Biochemist: The target is glutathione peroxidase from Sphingomonadales, with this sequence: MSSPQTIADFKAKKPNGEVIDLAEKAGKVLLVVNTASKCGFTPQHDGLEALWKKYGERGFEVLAFPCNQFGGQEPGTADEIESFCKVNFGLSFPLMAKIDVNGTGADPLYEWLKKEAPGVLGTKAIKWNFTKFLIGRDGKVVRRYASTDKPESIAKDIEALL

The starting minibinder has this sequence: MSLLERIAREYRENPENIGEYILELYEESGGDLDEFERLLRESPFSEYAGDMVGAVRMKRAGNYDANPEWADMDDAEVLADIAR

This is the structural model for those sequences.
């Protein structure tokens, strides 16, 4: 049994339960982000939207996974959150299903991401909301960004991969 | 130059040091979360104020199952862990 080699080896879910095979994202530059459970109250959502609008037609996507593990409680079901975000903040990119990113219930995608790009001093755990992983067109993890790295600051790295 | 003015200048030149600057604001607050929040909201780190204050509230409440290593940290160490 071989270890996963790229993000294409994983699946993700949409809020409605639809399973997305990430092989369908092959060839794209991806930014994978665990987001706060409350939509629209952080400027980082606006920054992610701006990246999506700027680069989306050039083969870039945001894969945003709501997560309740860091100080937030999900205010409703995944469908209610998606509707609230679209109505109140005009976000164009879809949110994925809510997941855990640390602990025994962590999504397998996040176990792989953490292994491929550990944090400072080699610690793998996700530290807080809005930790980001940049994925190149070959499906490999290029870089991990901390919660305090603004989405806008990632634009140069995205450009280099497009 | 005030603390906030110095931090704003240094942050523009050294954004990778954001963790150190957030810690300086925490130290200036004396650990008072209302004062910490006020300082953050007057600083370049206003967008992180809820997250930083929220993390300390979680730590103080013992609500850190996702980050069990926080059990052995103080508030400043938690903030450093989040910021890098």
């Amino acid at each position: 049994m071989s270890s996963p080699q790229t993000i294409a080896d994983f699946k993700a879910k949409k809020p409605n339960g639809e399973v997305i095979d990430l092989a369908e994202k092959a060839g794209k530059v991806l930014l994978v982000v665990n987001t706060a459970s409350k939509c629209g109250f952080t400027p980082q959502h606006d920054g992610l939207e701006a990246l999506w609008k700027k680069y989306g037609e050039r083969g870039f996507e945001v894969l945003a996974f709501p997560c309740n593990q860091f100080g937030g409680q999900e205010p409703g079901t995944a469908d209610e959150i998606e509707s609230f975000c679209k109505v109140n903040f005009g976000l164009s990119f879809p949110l994925m299903a809510k997941i855990d990113v640390n602990g025994t219930g962590a999504d397998p995608l996040y176990e792989w991401l953490k292994k491929e790009a550990p944090g400072v001093l080699g610690t793998k755990a996700i530290k807080w909301n809005f930790t980001k992983f940049l994925i190149g067109r070959d499906g490999k993890v290029v870089r991990r960004y901390a919660s305090t790295d603004k989405p806008e600051s990632i634009a140069k790295d995205i450009e280099a991969l497009l | 130059m005030s603390l906030l003015e110095r931090i704003a200048r240094e942050y523009r030149e050294n954004p990778e040091n954001i963790g150190e600057y957030i810690l300086e604001l925490y130290e200036e607050s004396g650990g008072d979360l209302d004062e910490f929040e006020r300082l953050l909201r007057e600083s370049p780190f206003s967008e992180y104020a809820g997250d930083m204050v929220g993390a300390v509230r979680m730590k103080r409440a013992g609500n850190y199952d996702a980050n069990p290593e926080w059990a052995d940290m103080d508030d400043a160490e938690v903030l450093a862990d989040i910021a890098r």

Structural biologist: All the structures and binding outcomes we discuss are computed predictions, and none comes from an assay.

Biochemist: Does the E47Y candidate retain, exceed or fall short of the starting design's binding?

Structural biologist: It is predicted to retain it. Glu47, in a binder loop, rests against the target's Pro43 and forms a salt bridge with its Lys150. Tyrosine gives up that charge pair but lies against Pro43 and Gln44 and hydrogen bonds to their backbone. The trade seems to be an even one, so the starting design stays.

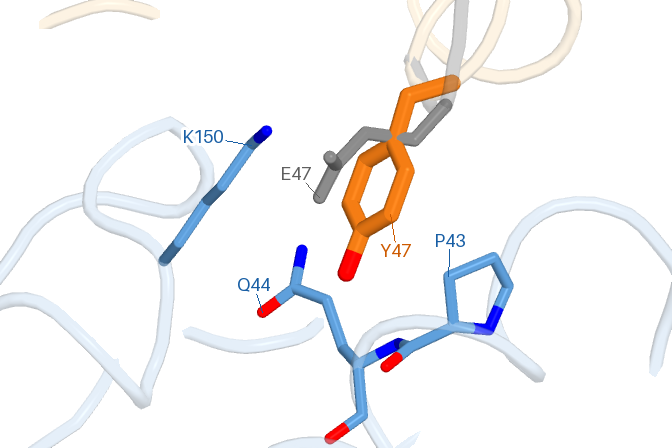
E47Y is shown with the old side chain in gray, the new one in orange, and target residues Pro43, Gln44 and Lys150 in blue. Only one of the repeated predictions is pictured each time, with dashes for its possible hydrogen bonds; the discussion ignores those that don't recur across predictions.

Biochemist: Tell me if I82V compromises binding.

Structural biologist: No, predicted binding is intact. Ile82, in the binder's sixth helix, touches the target's Trp128, and valine still reaches that ring despite being a carbon shorter. With no clear gain, the replacement is not kept.

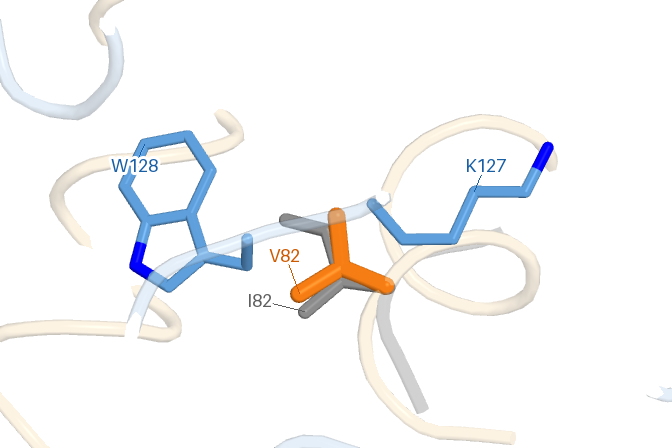
I82V is shown with target residues Lys127 and Trp128.

Biochemist: What is the expected binding outcome of D51A?

Structural biologist: Probably diminished binding. Asp51, in the binder's fourth helix, sits against the target's Trp128 and hydrogen bonds to it. Alanine's methyl group cannot make such a bond, which may explain the loss, though this candidate has no reliable modelled arrangement to confirm it. Asp51 stays.

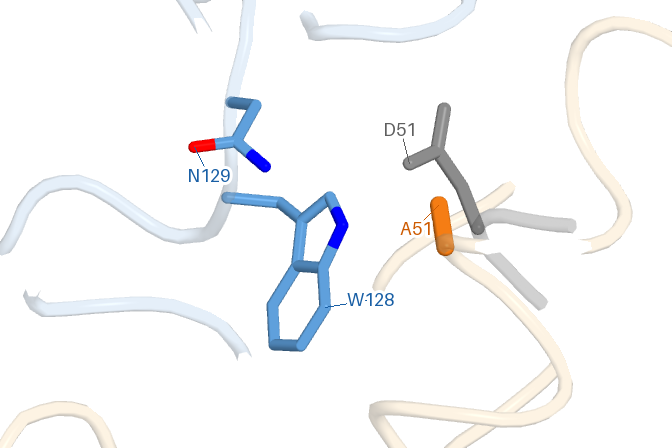
D51A is shown with target residues Trp128 and Asn129.

Biochemist: Is G54E/M58V deleterious to binding of the target?

Structural biologist: No, it is predicted to be neutral. Both positions are in the binder's fourth helix. Gly54 only grazes the target's Trp128, whereas glutamate meets Gly71 and Trp128 and hydrogen bonds to the backbone of Gly72. Met58 spans the target's Phe70, Gly71 and Trp128, while valine reaches only Trp128. Elsewhere, binder Ala66 gains contact with target Phe70, and binder Asn67 bonds to the backbone of target Lys127. The rearrangement brings no net benefit, and the starting design stands.

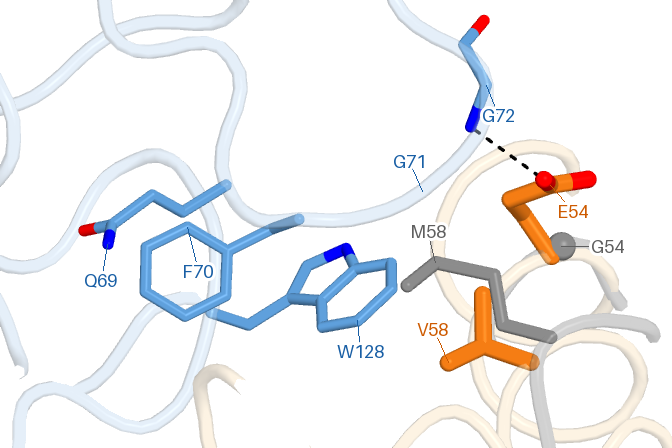
G54E/M58V is shown with target residues Phe70, Gly71, Gly72 and Trp128.

Biochemist: Say whether A55V/I82V hurts or helps binding to the target.

Structural biologist: It helps, according to the prediction. Binder position 55, in the fourth helix, touches the target's Trp128 as either alanine or valine. Val82 keeps its own contact with Trp128 and also meets target Lys127, while binder Met58 loses touch with target Gly71. Since I82V alone is neutral, the gain seems to need A55V, by itself or in combination. The larger valine may fit more snugly against the indole ring. This is now the best design so far.

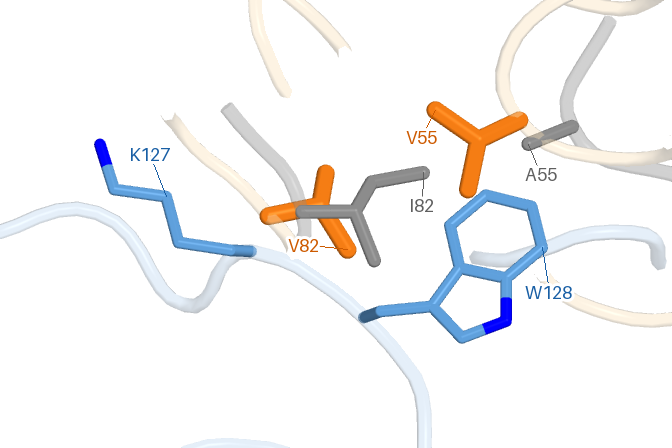
A55V/I82V is shown with target residues Lys127 and Trp128.

Biochemist: Does I22W/E69V retain, exceed or fall short of the binding of that design?

Structural biologist: It is predicted to fall short. Ile22, in the binder's second helix, just brushes the target's Thr148, and Glu69, in the fifth, forms a salt bridge with the target's Lys127. Neither new side chain can be placed with confidence. Tryptophan may be too bulky, and valine cannot pair with lysine, but the effects cannot be separated. Both replacements are dropped.

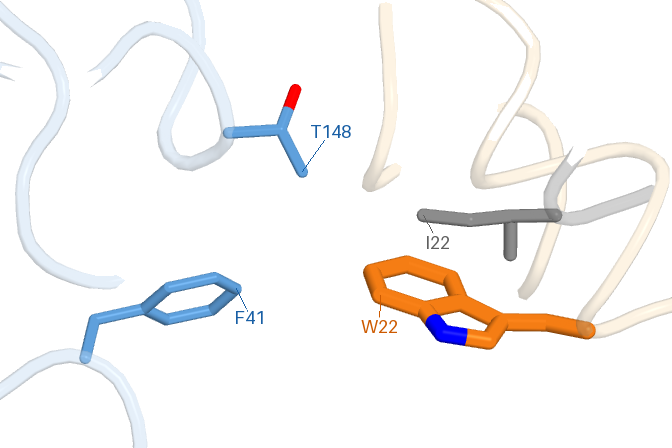
I22W is shown with target residues Phe41 and Thr148.

Biochemist: Tell me if G54E on its own compromises binding.

Structural biologist: No, binding is expected to stay intact. Glutamate lies against the target's Trp128, which glycine hardly reaches. Binder Met58 shifts from target Phe70 to Gly71, and binder Asp81 gains a hydrogen bond to target Thr123. There appears to be room for a side chain here but little reward for this one, so Gly54 stays.

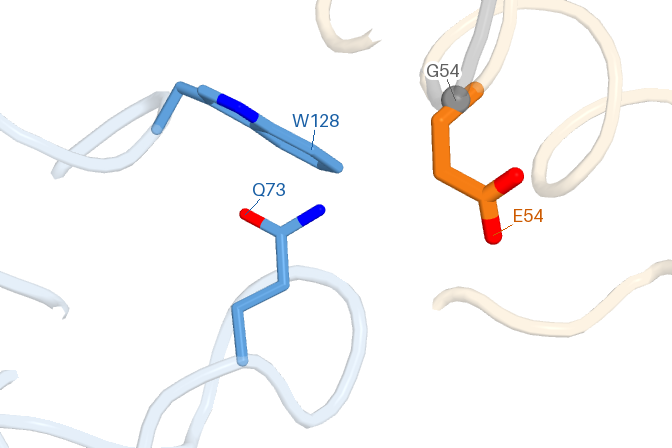
G54E is shown with target residues Gln73 and Trp128.

Biochemist: What binding outcome should we expect from L23A/E47Y?

Structural biologist: The prediction is improved binding. Position 23, in the binder's second helix, has no lasting contact with the target as leucine or alanine. Tyr47 gives up glutamate's salt bridge to target Lys150 and lies along Pro43, Gln44 and that same lysine. The target's Lys127 also loses its salt bridge with binder Glu69 and its contact with binder Val82. E47Y alone is neutral in the starting design, so the gain could involve an indirect effect of Ala23 or the valines now present, and the contacts do not settle it. Both replacements join the best design so far.

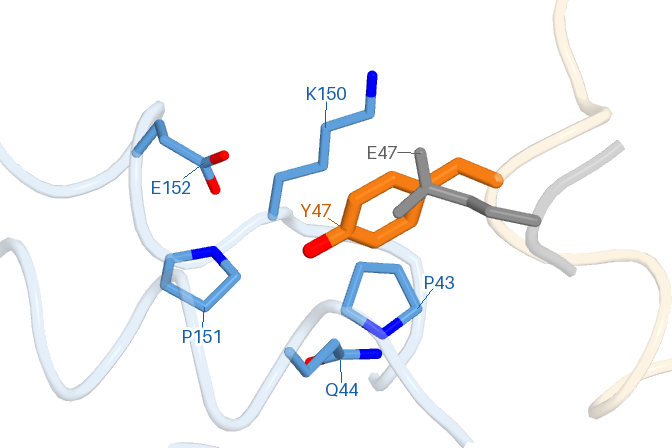
E47Y is shown with target residues Pro43, Gln44, Lys150, Pro151 and Glu152.

Biochemist: Is Y47R deleterious to binding?

Structural biologist: Yes, it is predicted to be strongly deleterious. The binder's tyrosine covers the target's Pro43, Gln44 and Lys150, whereas the arginine candidate has no dependable placement. Both glutamate and tyrosine are accommodated here, so a plausible cause is the positive charge that arginine would bring close to Lys150. Tyr47 stays.

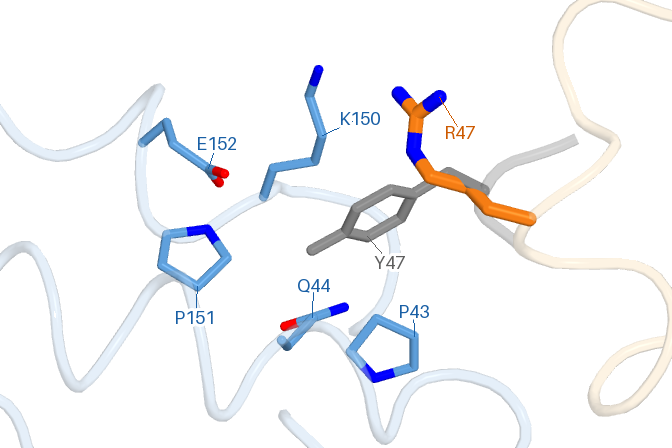
Y47R is shown with target residues Pro43, Gln44, Lys150, Pro151 and Glu152.

Biochemist: Does A83Y hurt or help binding?

Structural biologist: It hurts predicted binding a great deal. Ala83, in the binder's sixth helix, hydrogen bonds through its backbone to the target's Thr148. Tyrosine contacts Ser147 and Thr148 but lacks that bond, and binder Asp81 no longer rests against target Lys127. The large ring may keep this end of the helix from seating closely. Ala83 stays.

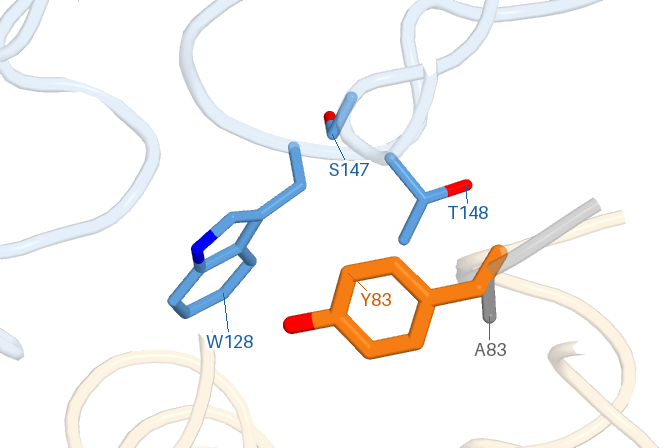
A83Y is shown with target residues Trp128, Ser147 and Thr148.

Biochemist: Does the Y48R candidate match, exceed or fall short of the best design so far?

Structural biologist: Its computed binding falls far short. Tyr48, in a binder loop, lies against the target's Thr148 and Lys150 and hydrogen bonds to the backbone of Thr148. Where arginine would sit is uncertain. It removes the aromatic ring and would put a positive charge near Lys150, and either change could be costly. The replacement is rejected.

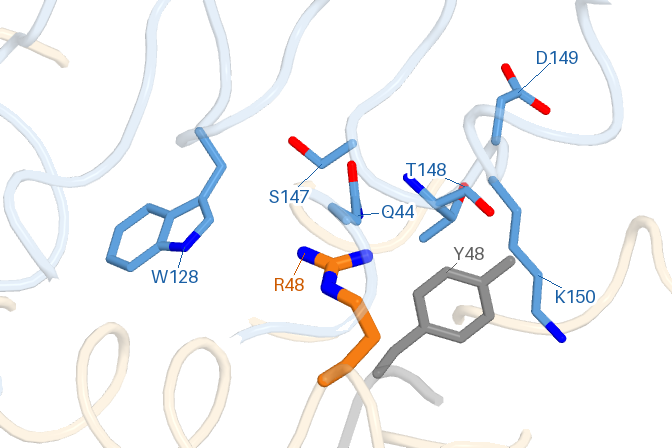
Y48R is shown with target residues Ser147, Thr148, Asp149 and Lys150.

Biochemist: Tell me if G54W compromises binding.

Structural biologist: No, modelled binding is intact. Where glycine only skims the target's Trp128, tryptophan contacts both Trp128 and Gly71 and hydrogen bonds to the Gly71 backbone. Binder Met58 also regains contact with Gly71. However, binder Asp51 loses both its hydrogen bond and its packing with Trp128, so the gains and losses may cancel. Glycine remains.

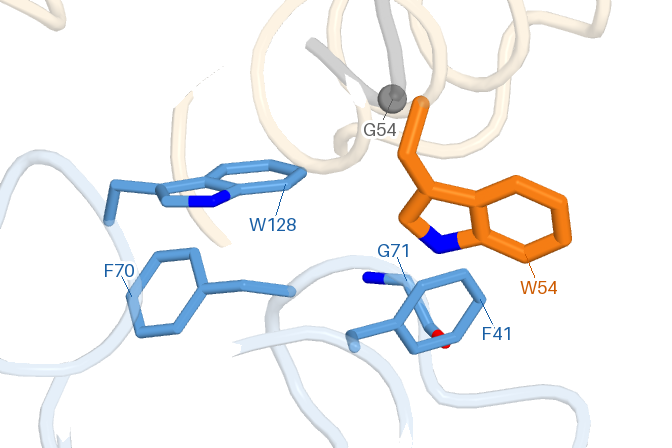
G54W is shown with target residues Phe41, Phe70, Gly71 and Trp128.

Biochemist: What is the expected binding outcome of Y48F?

Structural biologist: Improved binding is expected. Phenylalanine keeps the binder's ring against the target's Thr148 and Lys150, while the hydrogen bond to the Thr148 backbone disappears along with the hydroxyl. A polar group must shed water to enter an interface, and this bond may not repay that cost. Taken with the arginine result, this suggests that the ring is what matters. Phe48 enters the best design so far.

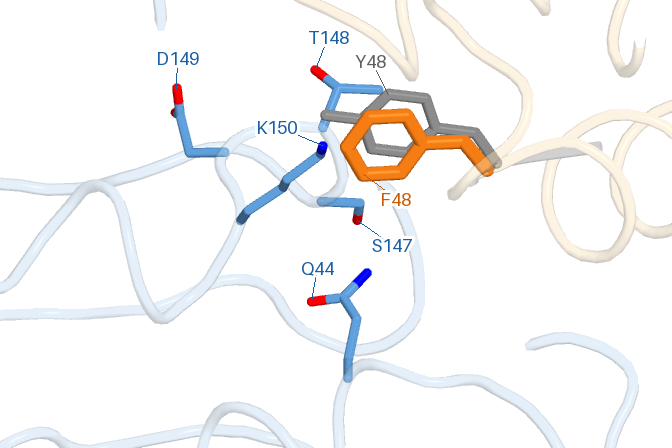
Y48F is shown with target residues Ser147, Thr148, Asp149 and Lys150.

Biochemist: Is M58V by itself deleterious to binding?

Structural biologist: No, it is predicted to be advantageous. Binder Met58 touches the target's Phe70 and Trp128, and valine keeps only Trp128. Binder Arg84 also loses contact with target Val120, so the contacts do not explain the gain. Perhaps a short, branched side chain gives up less freedom on binding than flexible methionine does. The same replacement is neutral alongside G54E in the starting design, so its benefit seems to depend on its neighbors. Val58 is carried forward.

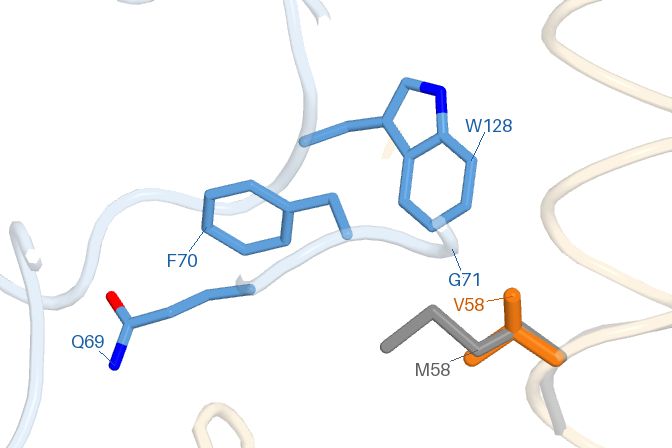
M58V is shown with target residues Gln69, Phe70, Gly71 and Trp128.

Biochemist: Say whether D51L/V82N hurts or helps binding.

Structural biologist: It hurts severely in the prediction. Binder Leu51 touches the target's Trp128 and Ser147 but cannot make aspartate's hydrogen bond to Trp128. Binder Asn82 keeps valine's contact with that ring and adds a bond to the backbone of target Lys127. Elsewhere, the binder's Ala66 and Ala83 gain contact with target Phe70 and Thr148, respectively, and its Asp81 backbone bonds to Lys127. Losing the aspartate bond would fit the D51A result, but a polar amide in place of valine could also be to blame. Neither replacement is kept.

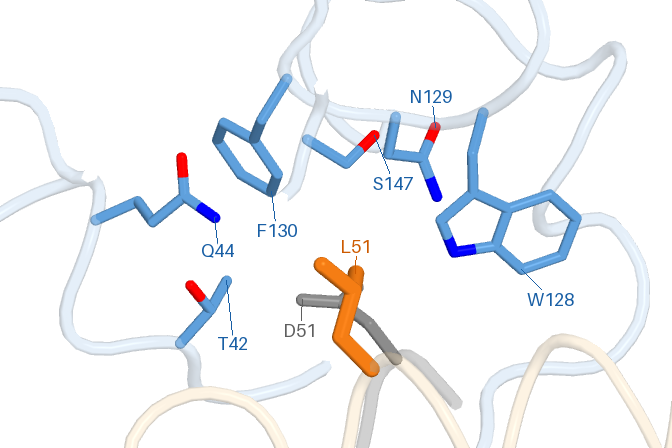
D51L is shown with target residues Trp128, Asn129, Phe130 and Ser147.

Biochemist: Which design is best overall?

Structural biologist: The one carrying L23A/E47Y/Y48F/A55V/M58V/I82V. It is predicted to bind far better than the starting design, and its interface is modelled with confidence. Its sequence is: MSLLERIAREYRENPENIGEYIAELYEESGGDLDEFERLLRESPFSYFAGDMVGVVRVKRAGNYDANPEWADMDDAEVLADVAR

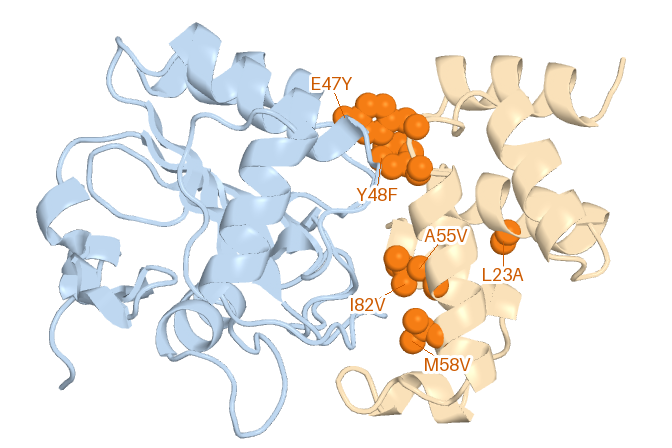
The whole final complex is shown with the target in pale blue, the binder in pale orange, and side chains that differ from the start as orange spheres.

Biochemist: What does this target want from a binder?

Structural biologist: The predictions favor surrounding the target's loop residue Trp128 with compact hydrophobic side chains, the binder's Val55, Val58 and Val82, alongside its Trp70 and a hydrogen bond from its Asp51. They also favor aromatic rings near the target's Lys150. In the final model, binder Tyr47 lies along Pro43, Gln44, Lys150 and Pro151 and hydrogen bonds to Glu152 and the Pro43 backbone, while binder Phe48 covers Ser147, Thr148 and Lys150. Around these patches, binder Asp81 pairs with target Lys127, and the small Ala83 bonds through its backbone to target Thr148.

They disfavor arginine at binder position 47 or 48, a bulky ring at 83 and alanine at 51, as well as the pairs D51L/V82N and I22W/E69V. Glutamate or tryptophan at 54 adds contacts without improving predicted binding, so glycine is enough there.